Mutating a minibinder against a Flavobacteriales OmpH protein

The starting design was an 81-residue minibinder whose first helix lay along the helices of its target, an OmpH family outer membrane protein from a Flavobacteriales bacterium. Nobody measured binding here: every structure and outcome is a computed prediction.

Target: MKKLQILFVALLFTAIGTQVQAQDKAQKIGHINSQELLSMMPEAKQAEDQLTKHAKELEDQLNTMQTEYQAKVDKFRQPDPFQTDAIRKTKEAEIMDLGKRIQEFEMSAQQSYNEMSAKVQQPLLEKVQKAIADVAKENGFTYILDTSAGNVLYFDGGIDVLPMVKKKLSIN

Starting binder: SPADSFLEKMMKRMFQQFEFQIEVAAENKDDDDVEEEAIELLEEFQRRLMRLLKNPDHVSDEIRSLVKELLDKAADLVSDR

Computed backbone of the complex, before any changes:
Amino acid sequence: MKKLQILFVALLFTAIGTQVQAQDKAQKIGHINSQELLSMMPEAKQAEDQLTKHAKELEDQLNTMQTEYQAKVDKFRQPDPFQTDAIRKTKEAEIMDLGKRIQEFEMSAQQSYNEMSAKVQQPLLEKVQKAIADVAKENGFTYILDTSAGNVLYFDGGIDVLPMVKKKLSIN
Amino acid sequence: SPADSFLEKMMKRMFQQFEFQIEVAAENKDDDDVEEEAIELLEEFQRRLMRLLKNPDHVSDEIRSLVKELLDKAADLVSDR
Repeated sequence: MKKLQILFVALLFTAIGTQVQAQDKAQKIGHINSQELLSMMPEAKQAEDQLTKHAKELEDQLNTMQTEYQAKVDKFRQPDPFQTDAIRKTKEAEIMDLGKRIQEFEMSAQQSYNEMSAKVQQPLLEKVQKAIADVAKENGFTYILDTSAGNVLYFDGGIDVLPMVKKKLSIN
Repeated sequence: SPADSFLEKMMKRMFQQFEFQIEVAAENKDDDDVEEEAIELLEEFQRRLMRLLKNPDHVSDEIRSLVKELLDKAADLVSDR
């Protein structure tokens, strides 16, 4: 009787082990190349055009200031036998002051460009995130992975949601 | 990239201003005094370039390469006098 009871317990553990399956709900996983999506959006083109225009405006002002600076430097390098040491030091100081004003404007221009970049990109990123979230809710995705960064090494088993997100955004 | 073009031109302007500062530092001074001021000017130029890269997470490889090139040129200019 003890040998039969041991065999029954061993058989029961084997049967339990073979019938215990992972009972996690099936997860519906999608993927999207977010860079490919962004490249297709008309708002991304508009944002690029605004940034290019802003950069050109800043560059034109800097080029004007730098051209004046270089012209003063070139004149300062020319021999002038009638120039006193005091006049020469004054001209040197004027060139240094203009150089400092150029440096200050360059810092302000970089900040202005960064602020414009954030301003034009924020609504684009929000629109993309919302469209992806809406597609996920409407189609029962638990996760949608971004494949653009190379951090997703395998995704052949998932669903490419790019066509659905394009339709949500009215992109053809 | 528009951002890269803007930064490239900005860094090149900073280098041109540094070149003039070195030229002026050599004027009307002893060689030992020139070397000391040139080193100070080089250190300030390095600080200004590094300030542009305070947010280095999104600095392109092209910009990183240009920063190294300009720093190498600046160090050579100070060494060569």

Near the binder's N-terminus, F6 rested against target L62, and R13 formed a salt bridge with target E59. Farther along, binder F20 sat among the target's hydrophobic V73, F76, I95 and M96, while binder E23 and E27 paired with target R77 and R88. From the binder's second helix, R48 reached target Q103 and E106. Each mutant was compared with the baseline, meaning the best design so far. Mutations always refer to the binder.

F20->M left the modelled interaction about as strong, so the baseline stood. Methionine kept target V73 but exchanged F76, I95 and M96 for Y69 and Q70. This flexible hydrophobic chain may have found enough alternative packing to compensate, though contacts also changed elsewhere.

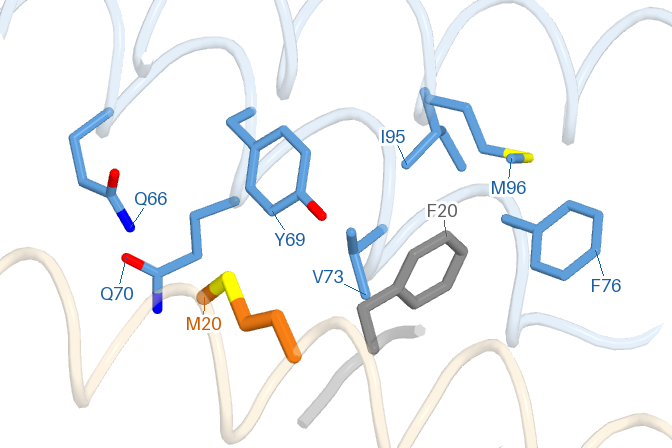
F20->M, with the old side chain gray, the new one orange, and target residues including Y69, V73, F76 and M96 blue. In every panel, a dashed line is a polar contact in that particular model; the description keeps to bonds found in a majority of the models.

L7->Q with Q17->D made the modelled interface deteriorate sharply, and the binder could no longer be placed reliably. L7 had made no lasting target contact, whereas Q17 had touched target Y69 and hydrogen-bonded to Q103. A partly buried charge or a disturbed binder core could be responsible, but the mutations were not separated.

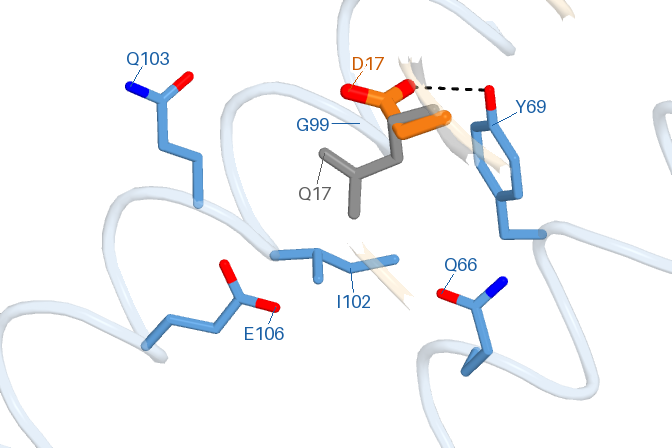
Q17->D near target Q66, Y69 and Q103.

F6->Y with R13->A strengthened the modelled interaction, and this mutant became the baseline. Tyrosine lay against target L58 and E59 as well as L62. Alanine gave up the salt bridge to target E59 but still met Q66, and binder S5 now hydrogen-bonded to that glutamate. Broader packing, less crowding or both may have helped.

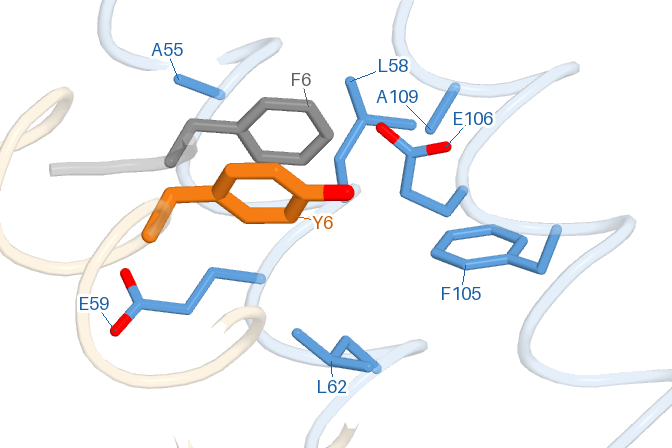
F6->Y beside target L58, E59 and L62.

With M10->A, the modelled interface improved, and the mutation was kept. Methionine had pressed against target L62 and E106, which alanine only grazed, while binder R48 gained a salt bridge to target E106. Removing bulk plausibly gave that charge pair room.

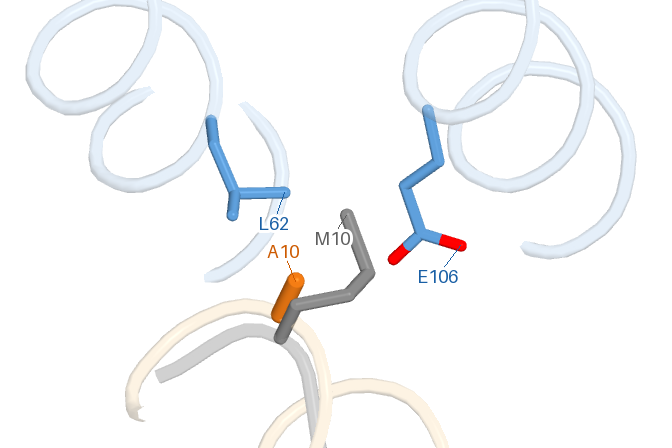
M10->A beside target L62 and E106.

A3->Q made little difference to the modelled interface and was not retained. Alanine had only brushed target A55 and Y113, whereas glutamine leaned on Y113 and hydrogen-bonded to it. Exposed hydrogen bonds compete with water, which may explain the lack of benefit.

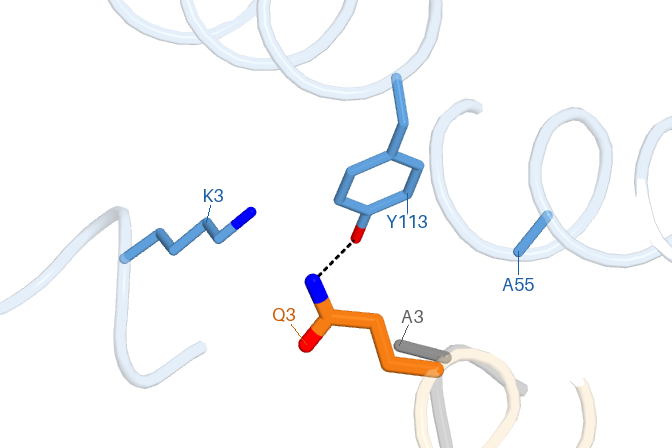
A3->Q near target A55 and Y113.

After F20->D, the modelled interaction was far weaker, with no dependable placement of the binder. The ring had occupied the patch formed by target V73, F76, I95 and M96. A short, charged aspartate presumably could not cover that surface and would be costly to bury there.

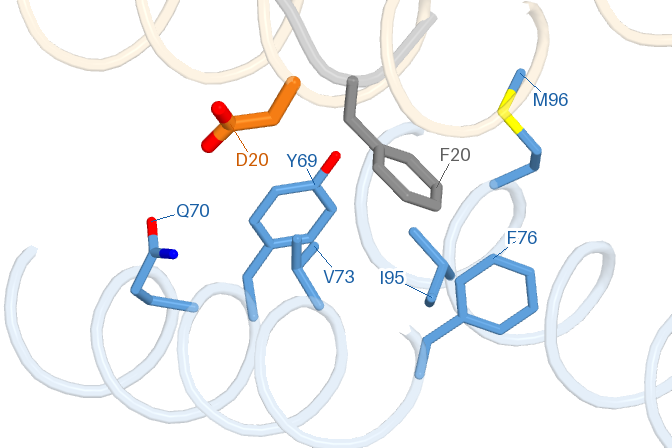
F20->D amid target V73, F76, I95 and M96.

Y6->L produced a comparable modelled interface, so tyrosine stayed. Leucine retained target L58 and E59, lost L62 and added a backbone hydrogen bond with E59. An aromatic ring was apparently not essential for covering this surface.

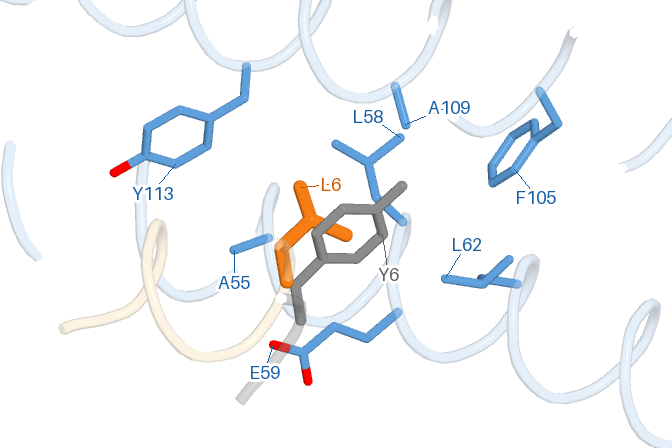
Y6->L beside target L58, E59 and L62.

R51->L with K54->E left the modelled interaction essentially level, and neither was adopted. Binder position 51 kept its backbone hydrogen bond with target Q110. Position 54 lost a hydrogen bond to target N114 and only skimmed the surface, suggesting that these positive charges contributed little on this baseline.

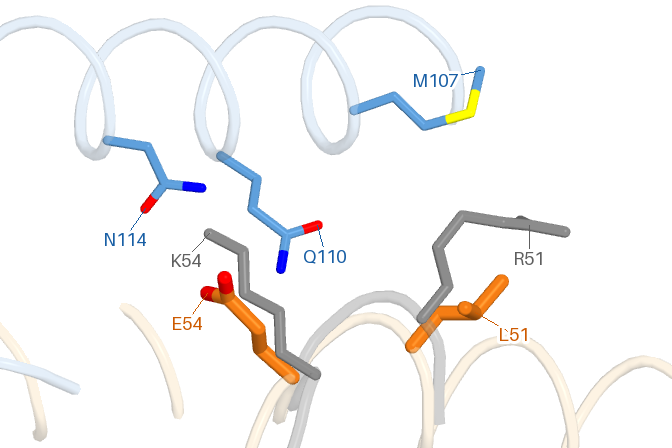
R51->L and K54->E near target M107, Q110 and N114.

The modelled interface held steady with R48->H, and the baseline kept arginine. Histidine lost the salt bridge to target E106 but remained against Q103 and hydrogen-bonded to it, while binder A10 settled against target E106. These gains may have offset the loss.

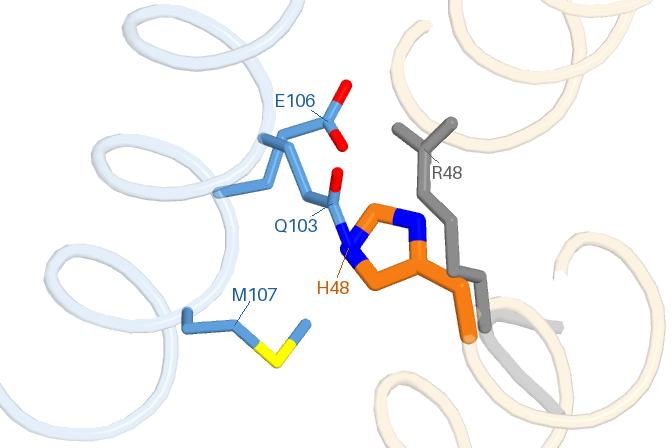
R48->H near target Q103, E106 and M107.

Q17->L gave a modelled interaction of similar strength and was set aside. Leucine kept target Y69 and traded a hydrogen bond to Q66 for contact with G99, I102 and Q103. However, binder R48 lost its salt bridge and binder V24 left target M96, possibly cancelling the extra packing.

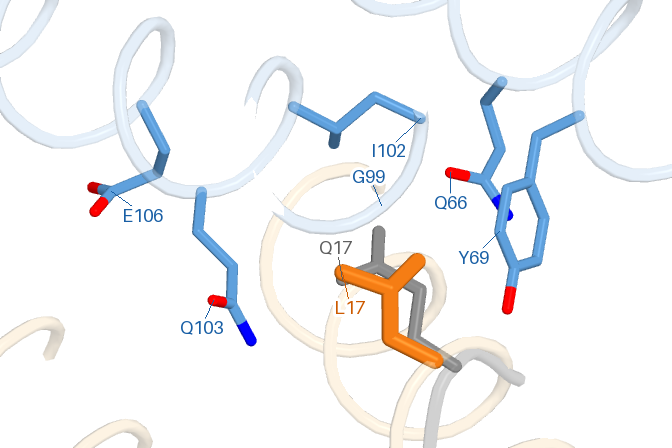
Q17->L among target Y69, G99, I102 and Q103.

F20->N with K54->L weakened the modelled interaction greatly, leaving the binding arrangement uncertain. The pair removed both the ring on the target's hydrophobic patch and the lysine that bonded to target N114. Position 20 is the likelier cause, given the aspartate result and the earlier tolerance at 54, but this mutant cannot establish that.

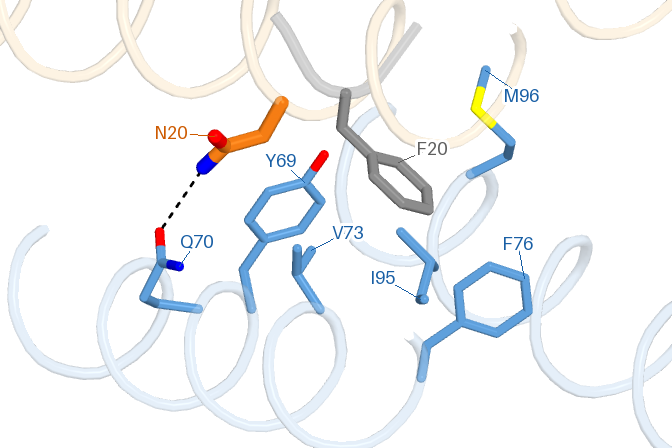
F20->N amid target V73, F76, I95 and M96.

With F20->P, the modelled interface deteriorated severely, and no trustworthy complex emerged. Proline lacks phenylalanine's reach toward target V73, F76, I95 and M96. It also cannot donate a helical backbone hydrogen bond, so it may have distorted the binder's first helix.

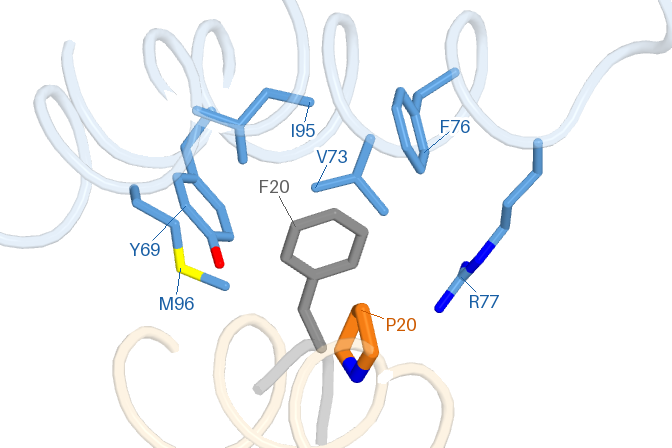
F20->P, laid onto the earlier design's pose, near target V73, F76, I95 and M96.

N55->T made the modelled interaction stronger and was carried forward. In this binder loop, asparagine had no persistent target contact, and threonine only lightly met target Q110, Y113 and N114. Elsewhere, binder D57 gained a hydrogen bond to target Y113, binder R51 met target M107, and binder P2 met target L51. The benefit was probably indirect, perhaps through the loop's shape.

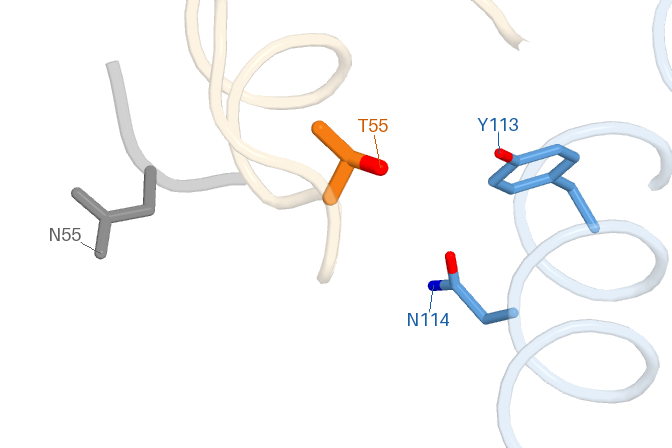
N55->T near target Y113 and N114, with the old binder laid onto the new pose.

R48->H, repeated on this baseline, weakened the modelled interaction. Histidine now touched and hydrogen-bonded to target E106, without arginine's salt bridge or its contact with target Q103. Binder P2 also left target L51. The compensation inferred earlier seemed unavailable here, a reminder that tolerance depends on the surrounding sequence.

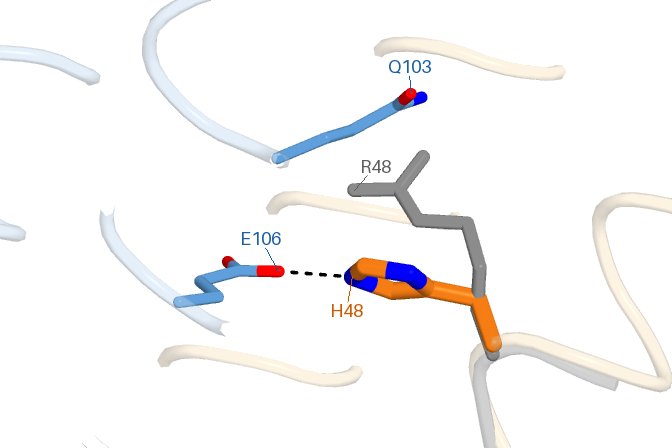
R48->H beside target Q103 and E106.

A13->R restored the starting residue, and the modelled interface deteriorated. Where alanine had simply met target Q66, arginine added L62 and salt bridges to E59 and E106. But the binder shifted, pulling its P2 off target L51 and T52 and its A3 off target Y113. The local gains apparently did not pay for unseating the N-terminus.

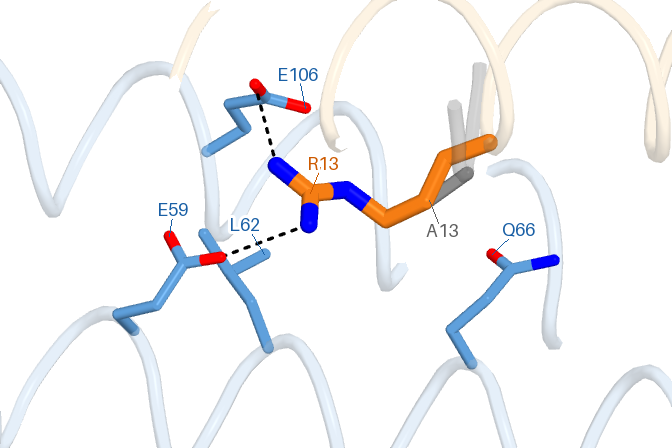
A13->R among target E59, L62, Q66 and E106.

When A3->Q was tried again, the modelled interaction got weaker. Glutamine touched target Y113, as alanine did, without the hydrogen bond seen before. Binder P2 lost target L51, and binder R51 lost target M107 and Q110, so the larger side chain may have disturbed how this baseline sat.

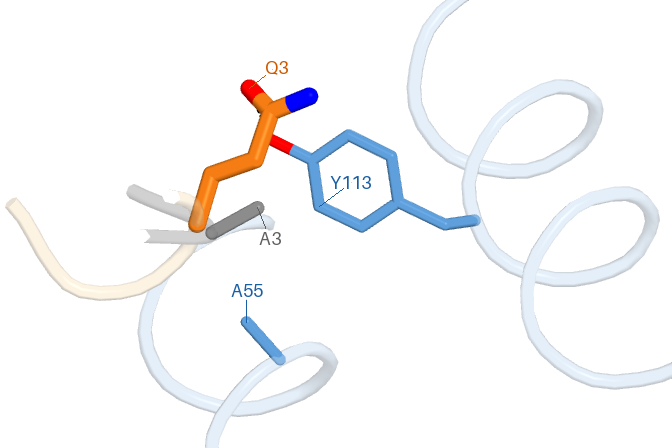
A3->Q beside target A55 and Y113.

M14->A with P56->L scarcely changed the modelled interaction's strength, and the baseline remained. Binder position 14 lost target E106, position 56 lost target N114, and binder R51 left target M107. The contacts do not explain why this cost so little.

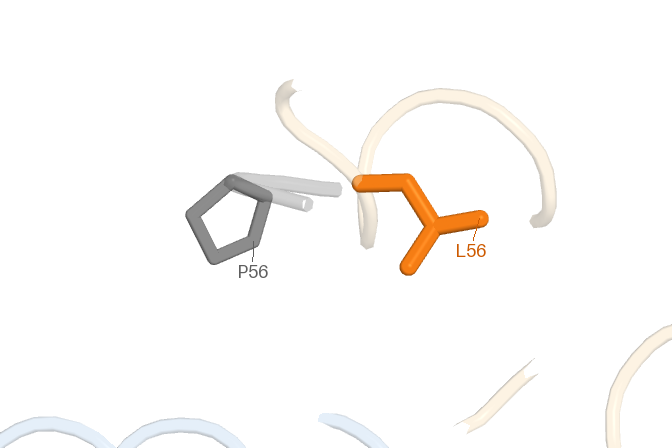
P56->L, with the old binder laid onto the new pose and no target residue close enough to draw.

A3->E made the modelled interaction much weaker. Like alanine, glutamate lay against target Y113, but binder P2, R48 and R51 lost their packing with target L51, Q103 and M107, respectively. Since the similarly sized glutamine did less harm, the negative charge probably added to the penalty.

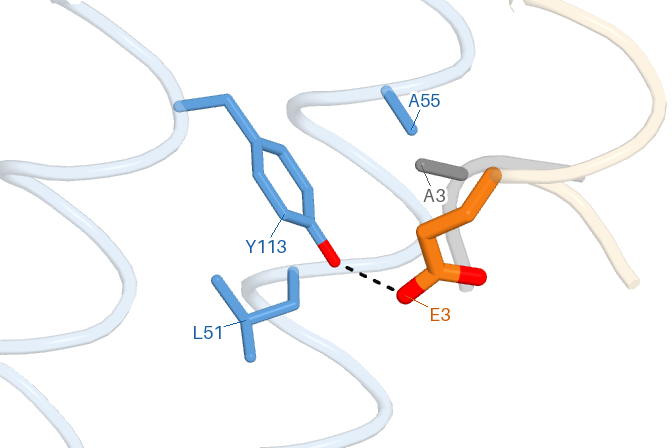
A3->E near target L51, A55 and Y113.

The best design overall combined F6->Y, R13->A, M10->A and N55->T. Its interface was confidently predicted, and its modelled interaction was far stronger than the starting design's.

Final binder: SPADSYLEKAMKAMFQQFEFQIEVAAENKDDDDVEEEAIELLEEFQRRLMRLLKTPDHVSDEIRSLVKELLDKAADLVSDR

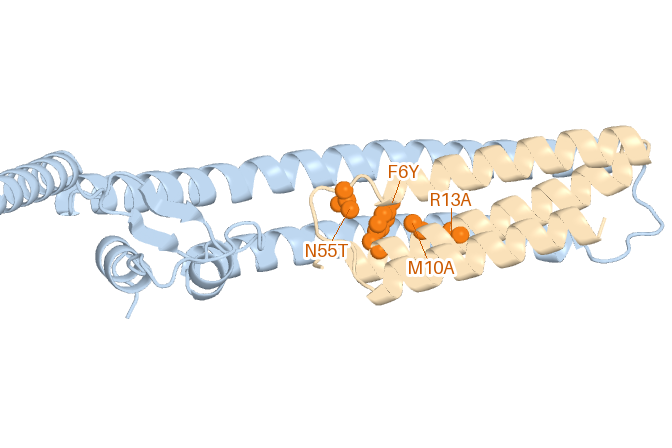
The final complex, with the target pale blue, the binder pale orange and the side chains that differ from the start as orange spheres.

The predictions favored a large hydrophobic side chain at binder position 20, facing target V73, F76, I95 and M96. Phenylalanine and methionine fared alike, while every mutant with aspartate, asparagine or proline there fared far worse. Binder position 6 accepted tyrosine or leucine against target L58 and E59, and position 17 accepted glutamine or leucine against target Y69. Binder E23 and E27 kept their salt bridges to target R77 and R88, although their importance was never tested.

The predictions also favored small residues at binder positions 3, 10 and 13, threonine at loop position 55 and, with that threonine present, arginine at 48 facing target E106. They argued against negative charge at binder position 3, and against longer side chains that gain local contacts while displacing the rest of the binder.